A glutamine on a helix of the target, an SCP2 domain-containing protein from Patulibacter, sits in the middle of this site, where its amide can both give and accept hydrogen bonds. Charged helical residues lie to one side, and a largely hydrophobic strand to the other. The binder is a nanobody, numbered sequentially rather than by an antibody scheme.

Target sequence: MLFTTADDVHESLGRLLQELAVDPDLGARLTHLDTVVQLKCRHPDATVTLVARSAEPARVALGEPGEDVPEPDVVLTMDADVAHHLWLGHQNVAIGVARGFIQAKGDSRKVLDLLGLTGEIVPRYEQLLRAAGREDLLATVAS

Starting nanobody: DVQLVESGGGLVQPGGSLRLSCAASESIFRFNNMAWYRQGPGEQRELVAVISVDGNANYADSVKGRFTISRDNAKNMVYLLMSNLRPEDTAVYYCNRQGFRPWGQGTQVTVSS

Backbone model:
Amino acid sequence: MLFTTADDVHESLGRLLQELAVDPDLGARLTHLDTVVQLKCRHPDATVTLVARSAEPARVALGEPGEDVPEPDVVLTMDADVAHHLWLGHQNVAIGVARGFIQAKGDSRKVLDLLGLTGEIVPRYEQLLRAAGREDLLATVAS
Amino acid sequence: DVQLVESGGGLVQPGGSLRLSCAASESIFRFNNMAWYRQGPGEQRELVAVISVDGNANYADSVKGRFTISRDNAKNMVYLLMSNLRPEDTAVYYCNRQGFRPWGQGTQVTVSS
Repeated sequence: MLFTTADDVHESLGRLLQELAVDPDLGARLTHLDTVVQLKCRHPDATVTLVARSAEPARVALGEPGEDVPEPDVVLTMDADVAHHLWLGHQNVAIGVARGFIQAKGDSRKVLDLLGLTGEIVPRYEQLLRAAGREDLLATVAS
Repeated sequence: DVQLVESGGGLVQPGGSLRLSCAASESIFRFNNMAWYRQGPGEQRELVAVISVDGNANYADSVKGRFTISRDNAKNMVYLLMSNLRPEDTAVYYCNRQGFRPWGQGTQVTVSS
């Protein structure tokens, strides 16, 4: 297990989404998706919700969503290690779904739109882990 | 105890400057992007600036070049340095976690000659 606590997930996987939301280019592209995406991690349990509605800047809720967090259009459920490999570009989403590593619920068209962004996020995730002092997570390779 | 406490507001002349401060509880602050919002008389609350944990910031067009958001992660503090203030900047300013609850009471900024 690459992660032991929900804080580990929030500081790595959740922090990535937070940085994308303030990015001048990717933040605007997230807003244009007009979707609410919830990532539900297991081992450990951790939840991150991206709120990307067209009229508002994208924003991220960490942890179990309160009443002021919109209901998700898409829910992705996977182990935190699978999400980590996905952000590193070592896990294909479609293969992950077919093999049962990733459970996707909701509008499949929105999932495909999100996949169009994966090529942009890999280098940012690596830089972000270094900035967070989590170079230990970069030592893991695709398995 | 979950709290957000804004301070530093006041009355200032056009062209003047103010520095707003926000003390946030660790549970609100840790790992989260933090933002300043404002609400003018009879208006809806609007985003002014947002800052990530790593210090990357984004600004509303109306304040770009005049306002600077910053954060001190060791002290759980967020700041807004406002320069070249205009009457239309008059509002109650709120520090917040990206529009999610809770909200503080805010701090009033009034720009008037």

Every structure and every effect on binding here comes from computation, not experiment. Each candidate is made from, and compared with, the best design so far, called the template.

At the start, the binder's CDR1 meets target D7, E11 and the central Q18. CDR2 faces target R15, E19 and V22, while CDR3 lies along target R59 to A61 and reaches D68 and V69.

## Candidate 1

What does N33V/S52Y, spanning CDR1 and CDR2, do to binding?

Prediction: Computed binding goes down sharply. In the template, binder N33 hydrogen-bonds to target Q18, and binder S52 to target E19. Valine cannot make side-chain hydrogen bonds, and tyrosine may be too large for serine's place. These are inferences, since the candidate yields no reliable bound structure.

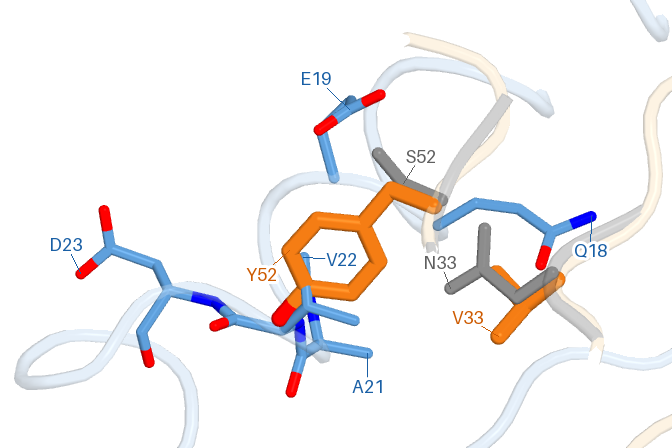
N33V/S52Y laid onto the template's pose near target Q18, E19 and V22, with old side chains gray, new ones orange and target residues blue. Here and below, any dashes link polar atoms that lie close in one sampled model; the text goes by what most predictions agree on, which may be fewer bonds.

## Candidate 2

How does D54L/N58R, both in CDR2, fare?

Prediction: The pair is predicted to be beneficial. Binder D54 forms a salt bridge with target R15 but sits close to the like charge of target E19. L54 gives up the bridge, rests against E19 and hydrogen-bonds to it through its backbone. Binder N58 bonds to the backbone of target V22, whereas the longer R58 reaches the backbone of A21 and lies against V22. Relieved repulsion and added packing may both help. This candidate becomes the template.

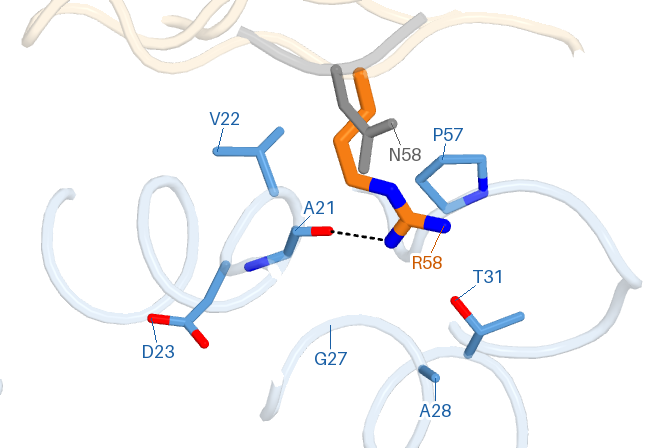
N58R beside target A21, V22 and P57.

## Candidate 3

Where does R30K/F100T, in CDR1 and CDR3, leave the design?

Prediction: Predicted affinity falls. Binder K30 preserves the salt bridge to target D7. Binder F100 spreads over target R59, V60, A61, D68 and V69, while the small T100 only hydrogen-bonds to R59 and touches D68. Lost hydrophobic contact is the likelier cause, and the template stays.

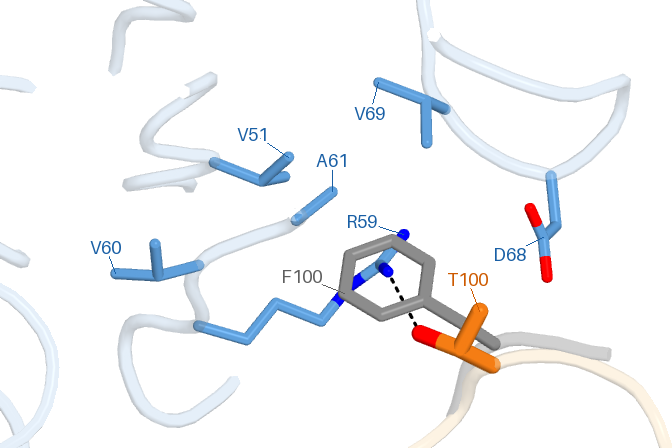
F100T among target R59, V60, A61, D68 and V69.

## Candidate 4

What follows from N32D/G99D/R101S, in CDR1 and CDR3?

Prediction: This is expected to be a weaker binder. Binder D32 keeps the hydrogen bond to target Q18. D99 adds a salt bridge to target R59, which glycine only grazes, and S101 trades arginine's packing against target D68 for a hydrogen bond. However, binder F31 loses its backbone bond to Q18. The contacts do not clearly explain the decline, though added negative charge may suit this acidic site poorly.

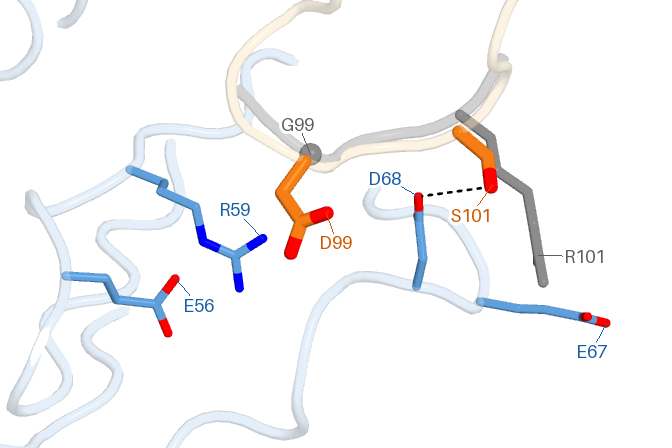
G99D and R101S near target R59 and D68.

## Candidate 5

What happens with N33D/G99F, again in CDR1 and CDR3?

Prediction: The combination is predicted to be severely damaging, leaving the binder without a dependable placement. Aspartate lacks the hydrogen-bond donor that binder N33 can offer the backbone of target Q18. Phenylalanine may also crowd the strand around target R59. Either could be responsible.

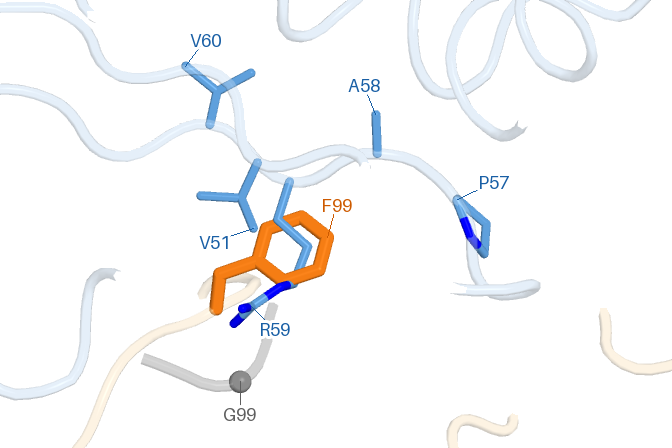
G99F laid onto the template's pose beside target A58, R59 and V60.

## Candidate 6

And N33D/G99W, with a different ring in CDR3?

Prediction: Predicted affinity again falls steeply, and the bound arrangement is uncertain. The shared N33D may disrupt bonding to target Q18, but both candidates also replace binder G99 with a bulky ring, so the causes remain entangled.

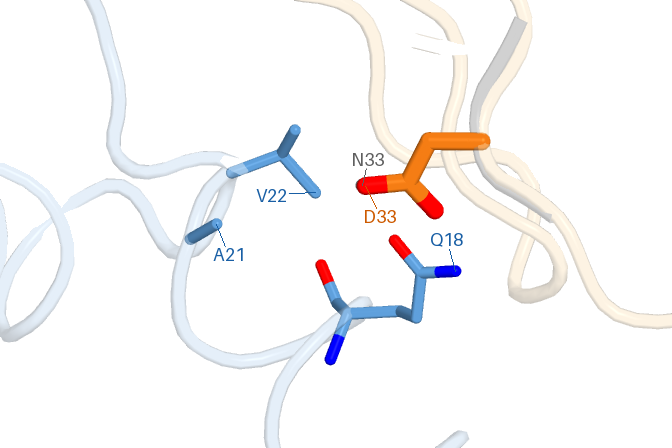
N33D laid onto the template's pose near target Q18, A21 and V22.

## Candidate 7

How does F29L/A57T/R101G, one change in each CDR, compare?

Prediction: Computed binding goes up. Binder position 29 has no lasting target contact before or after, and T57 only brushes target V22. G101 loses arginine's packing against target D68 but keeps the backbone hydrogen bond.

Elsewhere, binder R30 gains a salt bridge to target E11, S52 meets target V22, and F100 reaches target V51. Binder N32 and N33 lose hydrogen bonds to target Q18, though N33 still bonds to its backbone. The gain may come from the loops settling differently, and no single change can claim it. All three carry forward into the new template.

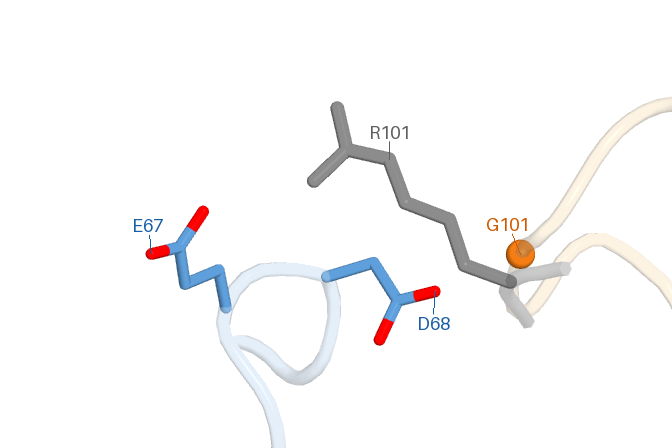
R101G beside target E67 and D68.

## Candidate 8

What is the effect of R58S/F100Y, in CDR2 and CDR3?

Prediction: The pair is predicted to be deleterious. Binder S58 is too short to keep arginine's bond to the backbone of target A21 or its packing against V22 and P57. Binder Y100 retains most of phenylalanine's contacts but loses target V51, perhaps because a hydroxyl suits that greasy spot poorly. The template is unchanged.

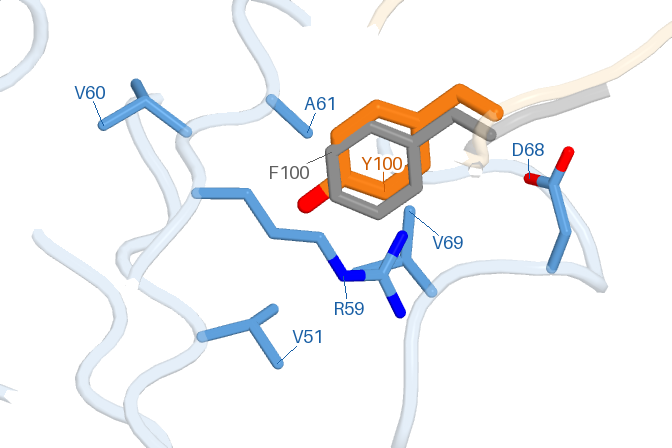
F100Y among target V51, R59, V60, A61 and V69.

## Candidate 9

What comes of L29F/R58K/G101R, which restores two starting residues?

Prediction: Computed binding goes down. Binder K58 keeps the positive charge but only skims target A21, V22 and P57, suggesting that charge alone is insufficient there. F29 stays clear of the target, and R101 again leans on target D68. Binder N32 and N33 regain their bonds to target Q18, while R30 loses target E11 and R15, and F31 loses L62. The reversions may matter as much as the lysine.

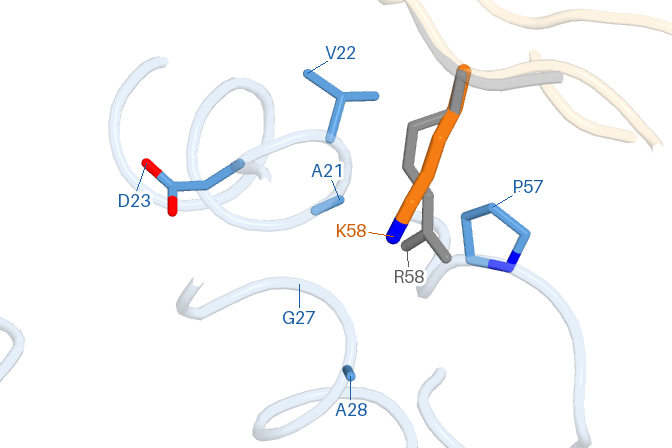
R58K near target A21, V22 and P57.

## Candidate 10

How does the design respond to L54R/F100Q, in CDR2 and CDR3?

Prediction: It is expected to be a far weaker binder, with no trustworthy model of the complex. Binder R54 could pair with target E19, but might equally be repelled by R15. Glutamine replaces the F100 ring that covers target V51, V60, A61 and V69, plausibly costing a hydrophobic anchor.

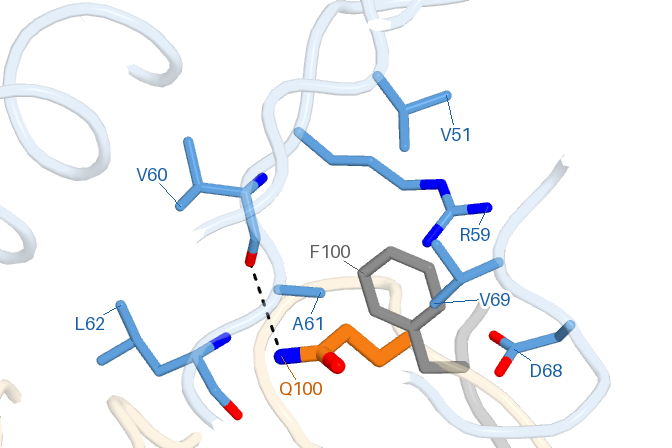
F100Q near target V51, V60, A61 and V69.

## Candidate 11

What about N33I/V53I/G101L, which makes each CDR more hydrophobic?

Prediction: Predicted affinity falls a long way, and no convincing pose emerges. Isoleucine cannot reproduce a side-chain bond from binder N33 to the backbone of target Q18. The other changes add bulk where binder V53 meets target R15 and G101 bonds to target D68. Every candidate replacing N33 fares badly, though none changes it alone.

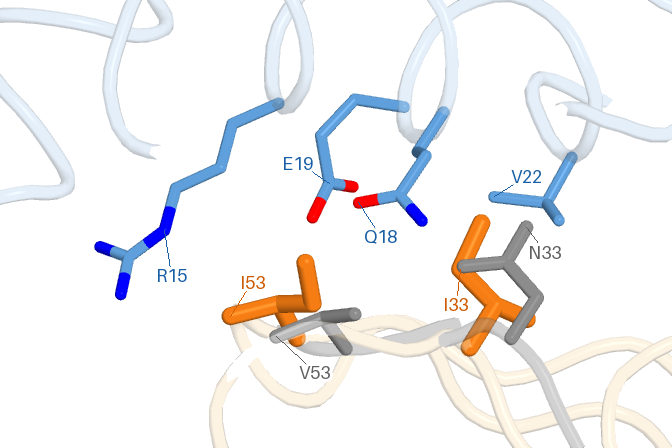
N33I and V53I near target R15, Q18 and E19.

## Candidate 12

What does enlarging CDR2 with V50Y/V53L do?

Prediction: It is predicted to be highly deleterious. In the template, binder V50 rests on target V22, and V53 on target R15. Larger side chains may push CDR2 off the helix, although there is no reliable structure to confirm this.

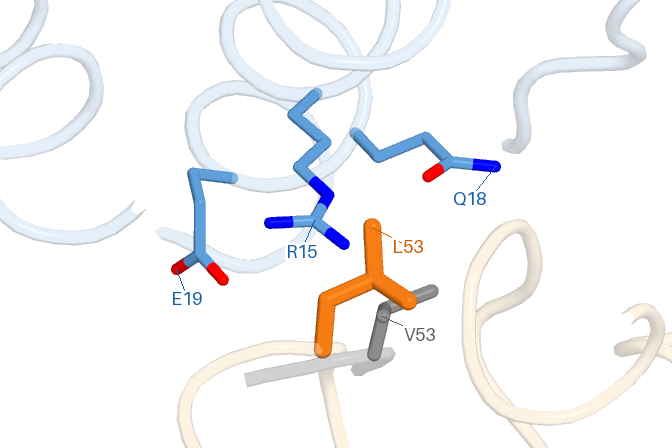
V53L beside target R15, Q18 and E19.

## Candidate 13

Where does F31L/L54P, in CDR1 and CDR2, land?

Prediction: Computed binding drops. Binder F31 touches target D7, H10, E11 and L62. The smaller L31 keeps only E11 among these, along with its backbone bond to Q18. Binder P54 still contacts target E19, but proline has no backbone NH to donate, and that hydrogen bond disappears. Both losses may contribute.

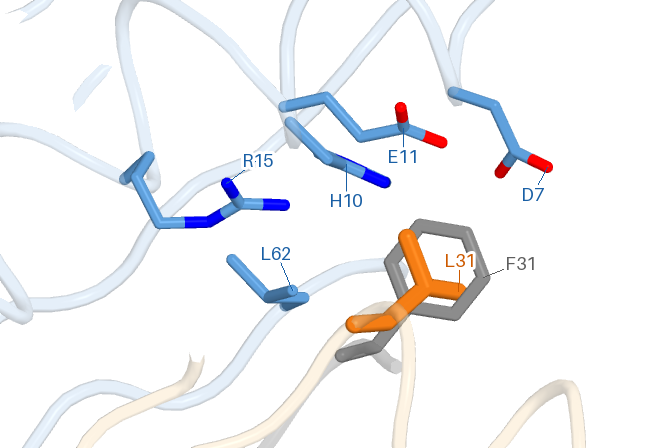
F31L among target D7, H10, E11 and L62.

## Candidate 14

What results from S52D/L54V/Q98A, in CDR2 and CDR3?

Prediction: The set is predicted to be very damaging, and the binder's position becomes uncertain. S52D puts a negative charge where serine hydrogen-bonds to target E19, probably causing repulsion. L54V shortens a side chain resting on that same glutamate. Q98A removes most of a side chain that lies along target R59 and bonds to the backbone of A58.

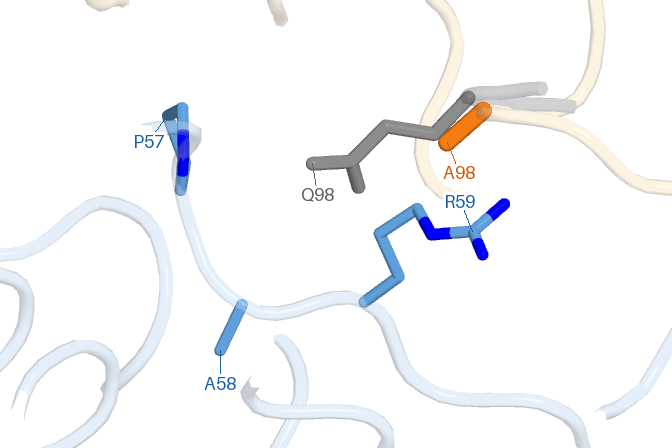
Q98A laid onto the template's pose beside target P57, A58 and R59.

## Candidate 15

How does R30K/F31R/R58L, in CDR1 and CDR2, perform?

Prediction: The changes are predicted to be tolerated, with binding about level. Binder K30 loses the salt bridges to target D7 and E11. R31 gives up the ring's packing but takes over the bridge to D7 and bonds to the backbone of target L62. Binder L58 loses the bond to target A21 yet stays against V22 and P57. Gains and losses may cancel, and the template stays.

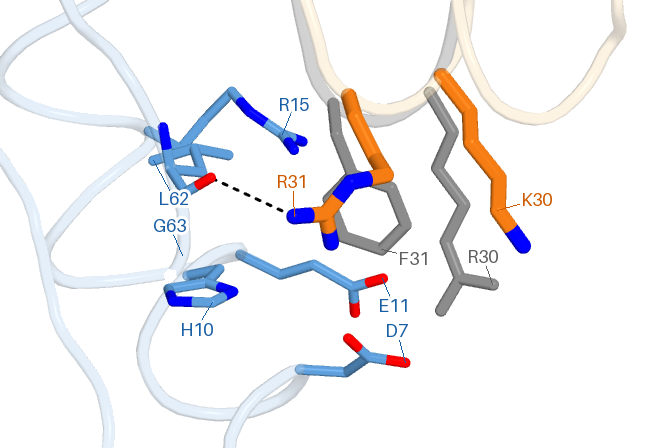
R30K and F31R near target D7, E11 and L62.

## What this target wants

The best design is candidate 7, carrying F29L/D54L/A57T/N58R/R101G. It is expected to be a far stronger binder than the start, and its interface is modelled with confidence.

Final nanobody: DVQLVESGGGLVQPGGSLRLSCAASESILRFNNMAWYRQGPGEQRELVAVISVLGNTRYADSVKGRFTISRDNAKNMVYLLMSNLRPEDTAVYYCNRQGFGPWGQGTQVTVSS

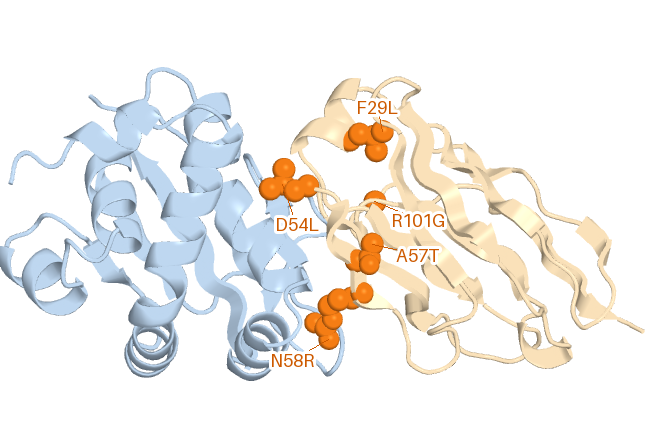
The final complex, with the target pale blue, the binder pale orange and side chains that differ from the start as orange spheres.

Because changes always come in groups, preferences at single positions are inferences. In CDR1, the predictions favor a positive charge near target D7, supplied by binder R30, and a large residue at 31 that reaches target L62. They also favor keeping N33 against the backbone of target Q18.

In CDR2, they favor compact valines at 50 and 53, a small hydrogen-bond donor at 52 and leucine at 54 beside target E19. Position 58 appears to need a side chain that packs against target V22 and P57, as arginine and leucine do.

In CDR3, they favor Q98 along the target strand and F100 on the hydrophobic patch of target V51, V60, A61 and V69. Glycine serves at 99 and at 101, where the backbone suffices to bond to target D68.

The predictions argue against acidic residues facing target E19, extra bulk at binder 50, 52, 53 or 99, replacing N33, and smaller or more polar residues at 100.